# A Nanobody Against the Sulfur Carrier Subunit of Molybdopterin Synthase

A surface that mixes charged and nonpolar groups poses a double problem: a binder must cover the hydrocarbon while compensating polar groups for the water they lose. The molybdopterin synthase sulfur carrier subunit of flowering plants (Mesangiospermae) presents such a site, largely helical, with carboxylates and lysines set among proline, valine and leucine side chains. The binder here is a nanobody (VHH) of 124 residues. All complexes are modeled and all binding outcomes predicted from them, not measured.

Target sequence: MKAMKEQEDGFGSADRYGEDKVEQLVQIKTLFFARARDLTGTNDVLLEIPLGSTTKDCLDKIVGKFPRLEEILGCVVLALNEDYTTESTVVKDGDELAIIPPISGG

Starting binder: QVQLQESGGGLVQPGGSLRLSCAASGFTFSDYYMSWVRQAPGEGREWVSGITSKKYFINYADSVKGRFTIARDNVKNTLYLLMDSLKSDDTAVYYCAKLGPGGTTDDLGNFDSWGQGTQVTVSS

Here is the predicted structure of the unmutated complex.
Amino acid sequence: MKAMKEQEDGFGSADRYGEDKVEQLVQIKTLFFARARDLTGTNDVLLEIPLGSTTKDCLDKIVGKFPRLEEILGCVVLALNEDYTTESTVVKDGDELAIIPPISGG
Amino acid sequence: QVQLQESGGGLVQPGGSLRLSCAASGFTFSDYYMSWVRQAPGEGREWVSGITSKKYFINYADSVKGRFTIARDNVKNTLYLLMDSLKSDDTAVYYCAKLGPGGTTDDLGNFDSWGQGTQVTVSS
Repeated sequence: MKAMKEQEDGFGSADRYGEDKVEQLVQIKTLFFARARDLTGTNDVLLEIPLGSTTKDCLDKIVGKFPRLEEILGCVVLALNEDYTTESTVVKDGDELAIIPPISGG
Repeated sequence: QVQLQESGGGLVQPGGSLRLSCAASGFTFSDYYMSWVRQAPGEGREWVSGITSKKYFINYADSVKGRFTIARDNVKNTLYLLMDSLKSDDTAVYYCAKLGPGGTTDDLGNFDSWGQGTQVTVSS
């Protein structure tokens, strides 16, 4: 399973990396269910992320804040505004992103 | 007792490189998010970079992105920071820090163990 680093201040080498964005930030509400809620200790969090970011970018930033979520990322399903989504969907201001781990099989 | 011991700091010219190491003991290193945090003279602490226990997620402050690389060796219980293209603004004491259980990374108060730091000085 491969995950990538998140974006933070300090762009450096490539235009994409060193690009200072005067870009808008969008606000996304992230919802944690089941084990994700247990690992984060909260039902939700508000996330600010650059305009044009994807669900993958959101997930990376969330795991950067709540590192224990790494434990379940290989098996979670994402939903954007209650519709299942993939990691490549561009998010918009006011979107709700749900992190839904699988139900434990007995 | 958690112990974190940084090394590898020193004096370097602008544009130079250094590799910092942090030897960890007293806890299961491979279970914890680890960070580098720096403090320039007369300033507050600035988070620099962090890496999750399984290395799948790595984050950098924008001020170092593209120039610094964090890595960890979970067999040797060592955290690394490779610093390239150093600038005078990078002059600081660099600390290795361990995130406590249940804490979030955006509050430095949630890092429950810190090394003594290693001085990095970038000067011409």

Numbering runs sequentially along each chain and follows no antibody scheme. Each mutant is built on and compared with the template, the best design so far.

## CDR2 and the surface around target Glu70

The first mutant has asparagine in place of Thr52 and glutamine in place of Thr105. Both threonines rest on target Pro67; Thr52 also touches and hydrogen-bonds to Glu70, while Thr105 bonds to the target backbone at Gly64 and Lys65. The pair is predicted to weaken binding. No reliable pose emerges. Threonine's short reach may suit these sites, but neither replacement is tested alone.

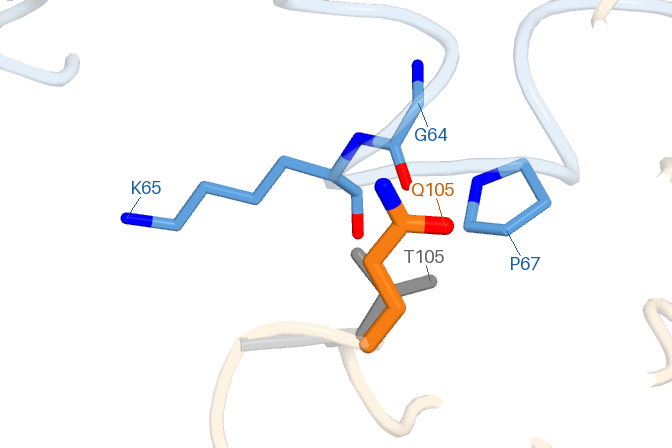
Glutamine (orange) in place of Thr105 (gray), with target Gly64, Lys65 and Pro67 in blue. Only one of the repeated predictions is pictured each time, with dashes for its possible hydrogen bonds; the description keeps to bonds found in a majority of the models.

Valine in place of Tyr56 changes a residue that lies against target Glu70 and makes a backbone hydrogen bond with it. The computed verdict is a probable impairment. The binder's placement becomes uncertain, perhaps because valine is too short to supply the packing.

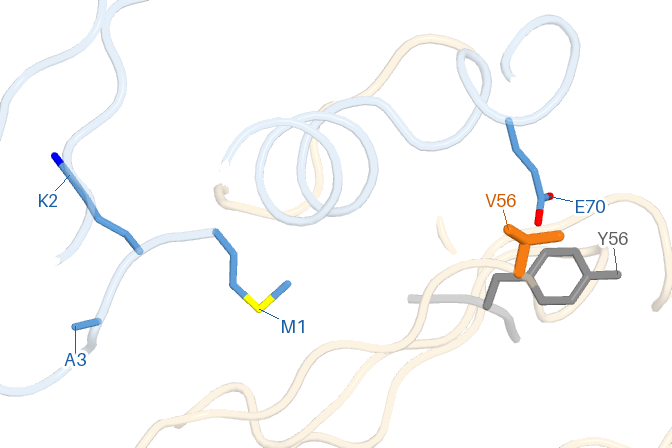
Valine in place of Tyr56, with target Glu70 and Met1 through Ala3.

Valine in place of Phe57 comes with glutamate in place of Asp106. The ring covers target Asp60, Val63 and Leu73, and the aspartate forms a salt bridge with target Lys65. Per the model, the combination probably impairs recognition. Without a dependable pose, the effects of a smaller hydrophobic group and a longer acid cannot be separated.

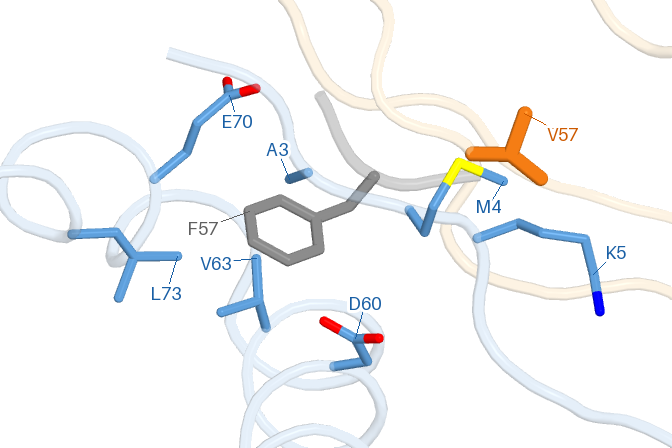
Valine in place of Phe57, with target Asp60, Val63, Glu70 and Leu73.

The next mutant carries alanine in place of Ser53 and serine in place of Lys55. Ser53 hydrogen-bonds to target Glu70 through backbone and side chain, whereas Lys55 only grazes it. Grafting these onto the template improves its predicted grip, and both are carried forward. The pose shifts, Ala53 keeps just the backbone bond, and Ser55 remains peripheral. The hydroxyl at 53 appears dispensable, though the contacts do not explain the gain.

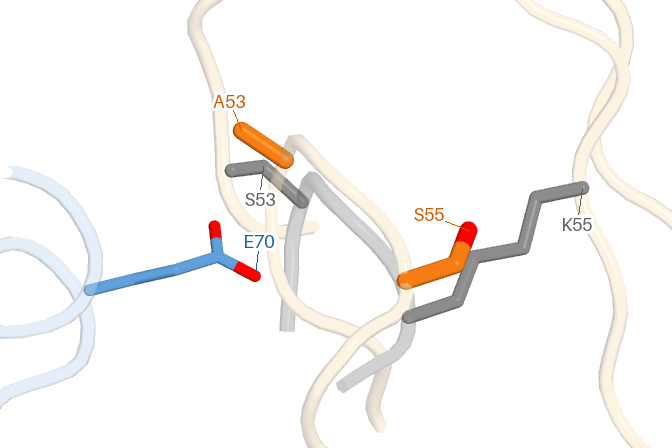
Alanine in place of Ser53 and serine in place of Lys55, with target Glu70.

## Target Pro67 and the preceding helix

Isoleucine in place of Tyr33 is paired with tryptophan in place of Gly103. The tyrosine sits against target Pro67, which the glycine merely brushes. In this mutant, predicted recognition is far poorer. The complex has no well-defined arrangement, which could reflect the loss of an aromatic face against proline or new bulk in CDR3.

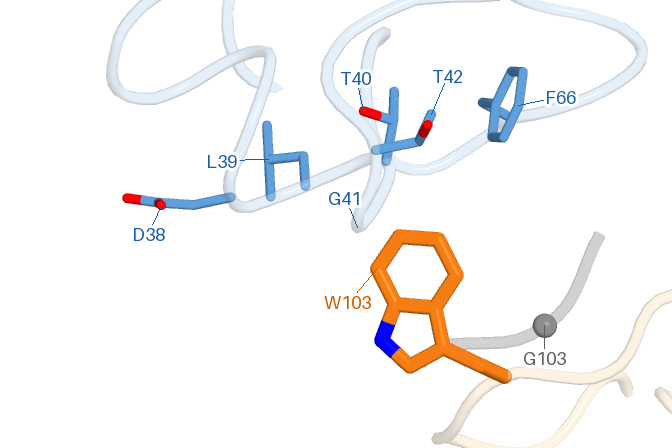
Tryptophan in place of Gly103, with target Asp38 through Thr42 and Phe66.

Another mutant has glycine in place of Ser55 and valine in place of Phe57. The serine scarcely reaches target Glu70, while the ring now spans target Asp60, Val63, Glu70 and Leu73. The predicted effect is stronger binding, and this becomes the template. In a shifted pose, Gly55 gains a backbone hydrogen bond to Glu70, and Val57 keeps contact with Asp60 and Val63. Glycine may let the loop turn more easily. Valine at 57 also appears in an earlier losing pair, so its value seems to depend on context.

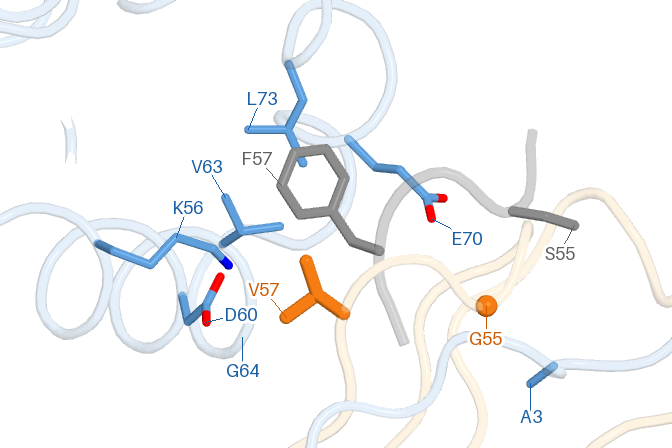
Valine in place of Phe57 and glycine in place of Ser55, with target Asp60, Val63, Glu70 and Leu73.

Glutamate in place of Leu99 and tyrosine in place of Thr105 both alter residues that touch target Pro67; the threonine also packs against and bonds to target Gly64 and Lys65. Together they are predicted to weaken binding greatly. No credible pose results. A charge beside the nonpolar proline and a large ring in a snug site are both plausible causes.

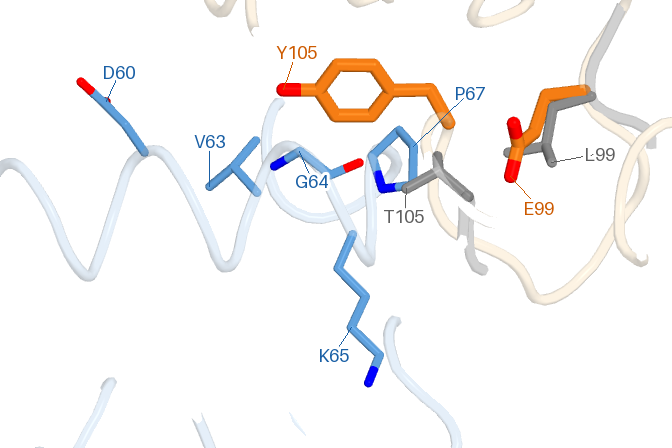
Tyrosine in place of Thr105 and glutamate in place of Leu99, with target Gly64, Lys65 and Pro67.

Histidine in place of Tyr33, which lies on target Pro67, accompanies serine in place of Ala53, a backbone partner of target Glu70. A large impairment is the probable result. The model cannot place the binder with confidence. Since the starting design accommodates Ser53, suspicion falls on the smaller, more polar histidine, although it is not isolated.

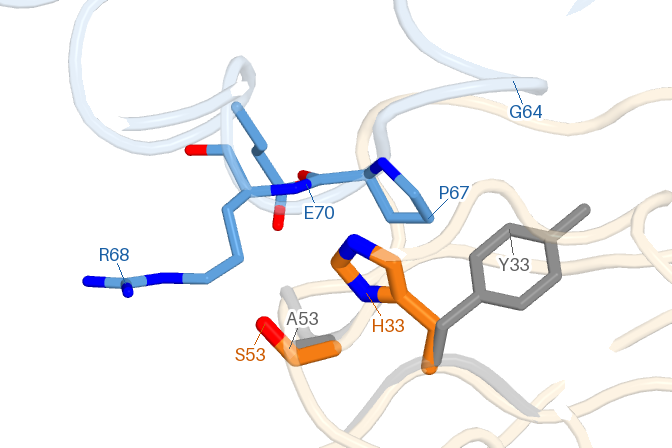
Histidine in place of Tyr33 and serine in place of Ala53, with target Pro67 and Glu70.

Aspartate in place of Asn59 is combined with valine in place of Thr105. The asparagine skims target Asp60, Lys61 and Gly64, while the threonine holds target Gly64, Lys65 and Pro67. Per the model, this probably impairs recognition severely. The pose is unresolved. Valine has threonine's shape without its hydroxyl, and the new acid may repel Asp60, so either could contribute.

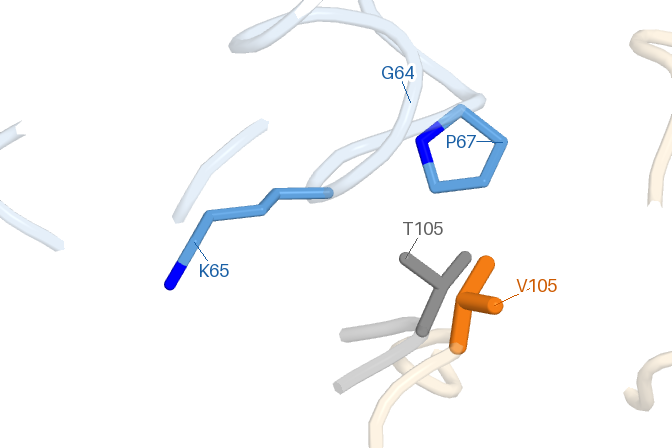
Valine in place of Thr105, with target Gly64, Lys65 and Pro67.

Next come tyrosine in place of Ala53, which makes a backbone bond with target Glu70, and arginine in place of Val57, which meets target Asp60 and Val63. Grafting them onto the template is expected to loosen its grip sharply. No convincing complex is obtained, possibly because the larger side chains crowd CDR2 away from the surface.

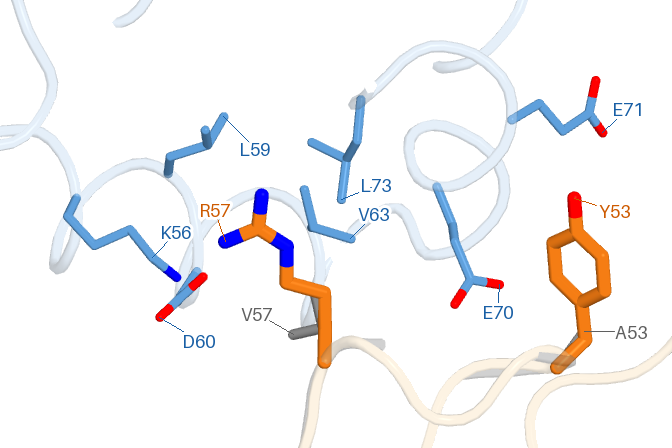
Arginine in place of Val57 and tyrosine in place of Ala53, with target Asp60, Val63, Glu70 and Glu71.

Alanine in place of Tyr33, the neighbor of target Pro67, joins tyrosine in place of Ile51, which has no consistent target contact. Modeled recognition in this mutant is far poorer. Its pose is undetermined. Bulk at 51 may disturb the nanobody itself, but the recurring losses when Tyr33 changes suggest that its ring matters.

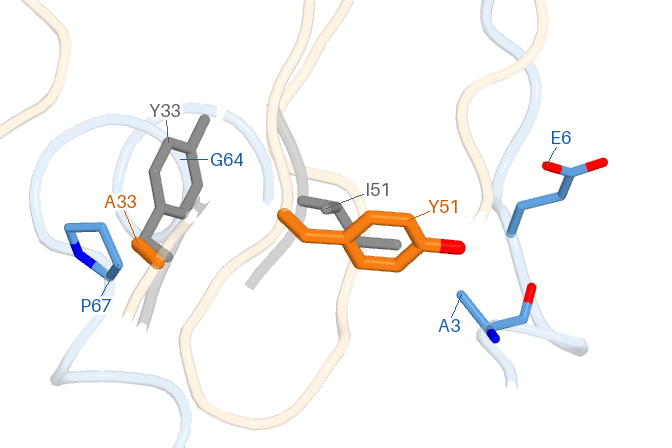
Tyrosine in place of Ile51 and alanine in place of Tyr33, with target Gly64 and Pro67.

## The CDR2 tip and its surroundings

Leucine in place of Ala53 is paired with arginine in place of Tyr56. Both old residues make backbone hydrogen bonds with target Glu70, and the tyrosine also leans on it. Binding is predicted to get stronger, and the mutant becomes the template.

The pose shifts with those bonds intact. Leu53 reaches target Pro67, while Arg56 lies along target Leu59, Glu70 and Leu73 and forms salt bridges with Asp60 and Glu87. Binder Val57 gains contact with target Gly64. These additions plausibly outweigh the costs: the arginine approaches the like charge of target Lys56, and Glu70 loses its packing with binder Thr52 and its bond to binder Gly55. Neither replacement can claim sole credit.

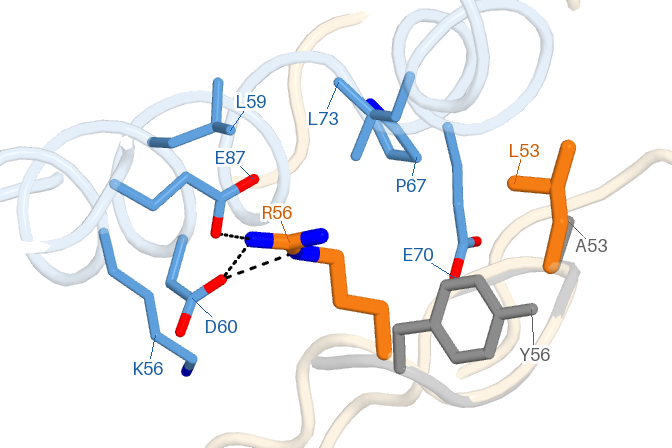
Arginine in place of Tyr56 and leucine in place of Ala53, with target Asp60, Pro67, Glu70 and Glu87.

Lysine in place of Gly55 returns the starting residue to a position that now hardly meets target Glu70. The replacement is predicted to strengthen binding and is kept. Lys55 is just as peripheral, but binder Arg56 no longer sits close to target Lys56. Relief of that repulsion, or longer-range attraction to the target's acids, may account for the gain.

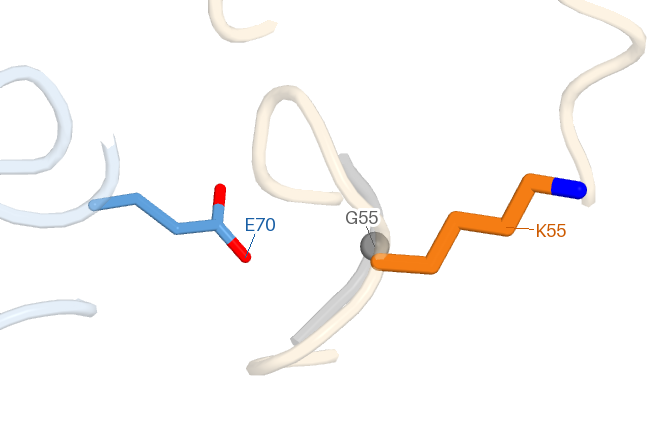
Lysine in place of Gly55, with target Glu70.

Lysine in place of Arg56 comes with tryptophan in place of Pro101. The arginine bridges target Asp60 and Glu87, whereas the proline makes no lasting contact. The prediction is a large impairment. In the altered pose, the new lysine retains target Glu70 and Leu73 but loses Leu59 and the salt bridges. Trp101 meets target Arg68, and binder Val57 leaves target Gly64. Lysine probably cannot match arginine's reach and broad charged group, though the tryptophan may share responsibility.

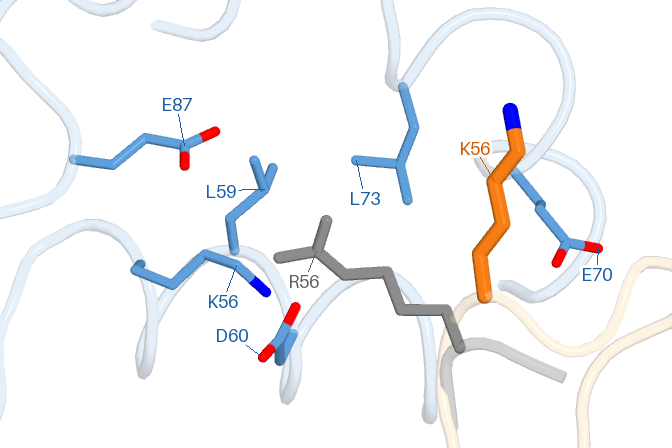
Lysine in place of binder Arg56, with target Leu59, Asp60, Glu70, Leu73 and Glu87.

Methionine in place of Val57 is joined by arginine in place of Thr105. The valine covers target Asp60, Val63 and Gly64, and the threonine bonds to the target backbone beside Pro67. Per the model, recognition is probably much impaired. No trustworthy pose remains; either long side chain may obstruct close approach.

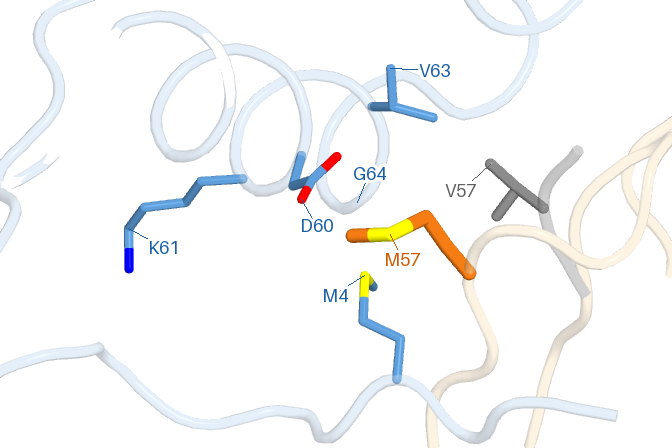
Methionine in place of Val57, with target Asp60, Val63 and Gly64.

## Contacts from target Lys65 to Glu70

Serine in place of Lys54 shortens a residue that rests against target Glu70 and makes a backbone bond with it. Grafting it onto the template greatly loosens the predicted grip. Serine keeps that bond and adds a side-chain hydrogen bond, but the packing disappears, the pose shifts, and binder Arg56 stops packing against target Leu59 and Glu70. The added bond apparently cannot repay the lost packing and positive charge.

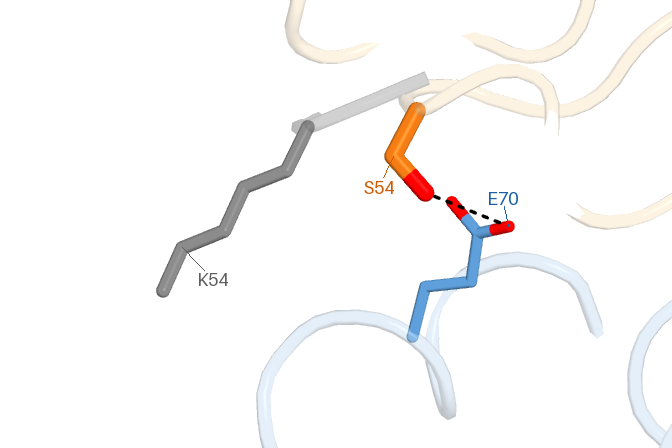
Serine in place of Lys54, with target Glu70.

Glutamate in place of Thr52 changes a hydrogen-bond partner of target Glu70. In this mutant, computed recognition is far poorer. The binder finds no assured position, most likely because a small donor has become a longer acid facing another acid.

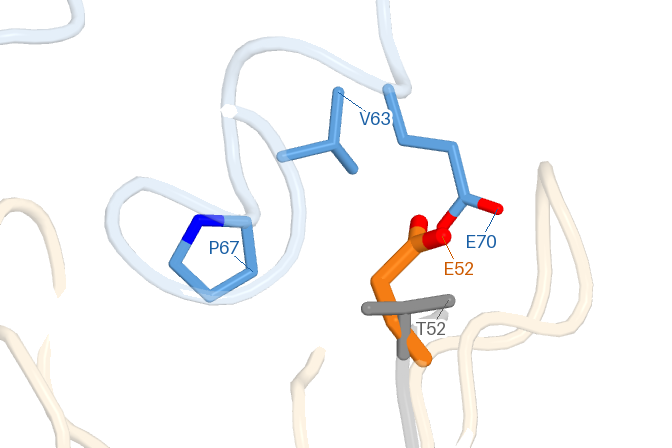
Glutamate in place of Thr52, with target Val63, Pro67 and Glu70.

Glycine in place of Thr104 removes a side chain that lies against target Lys65 and Phe66. The expected effect is much weaker binding. Glycine retains only a glancing contact with Lys65, so lost packing, perhaps with a more flexible CDR3, is the likely cause.

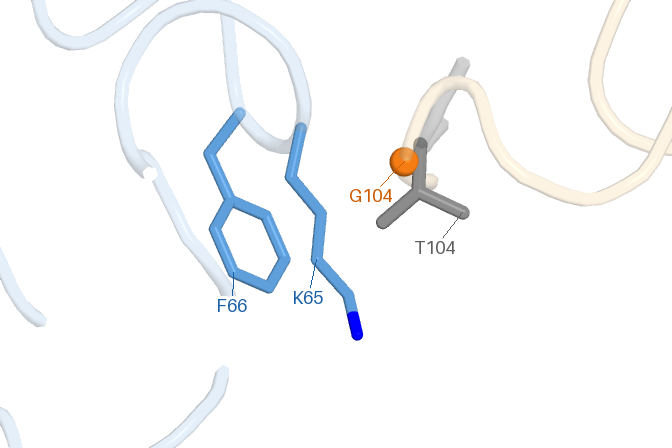
Glycine in place of Thr104, with target Lys65 and Phe66.

## The whole interface

The best design is the template that arises from lysine in place of Gly55. It differs from the start by leucine in place of Ser53, arginine in place of Tyr56 and valine in place of Phe57. Its predicted binding is far better, although confidence in the modeled interface is only moderate.

Final binder: QVQLQESGGGLVQPGGSLRLSCAASGFTFSDYYMSWVRQAPGEGREWVSGITLKKRVINYADSVKGRFTIARDNVKNTLYLLMDSLKSDDTAVYYCAKLGPGGTTDDLGNFDSWGQGTQVTVSS

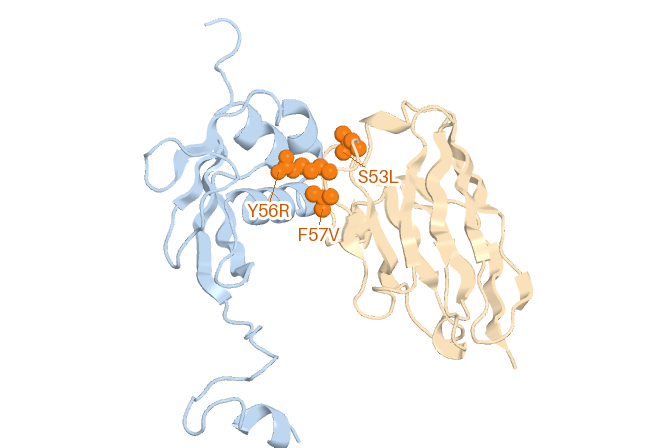
The final complex, with the target pale blue, the binder pale orange and the side chains that differ from the start as orange spheres.

The predictions favor a CDR2 that surrounds target Glu70 with hydrogen bonds, from the hydroxyl of Thr52 and the backbone at 53, 54 and 56. They also favor positive charge in this loop: Lys54 against Glu70, Lys55 at the margin, and Arg56 reaching target Asp60 and Glu87. Leucine at 53 and compact valine at 57 supply nonpolar contact, though both are tested only in combination.

Around target Pro67, the favored binder keeps aromatic Tyr33, aliphatic Leu99 and small, hydrogen-bonding Thr105. Beside them, Asp106 pairs with target Lys65, and Thr104 covers target Lys65 and Phe66. Of these five, only Thr104 is supported by a replacement made alone.

The clearest things to avoid are an acid at binder position 52 and trimming 54 or 104 to a very small side chain. Paired replacements also argue, less directly, against giving up Tyr33, Arg56 or Thr105, or putting a charge at 99.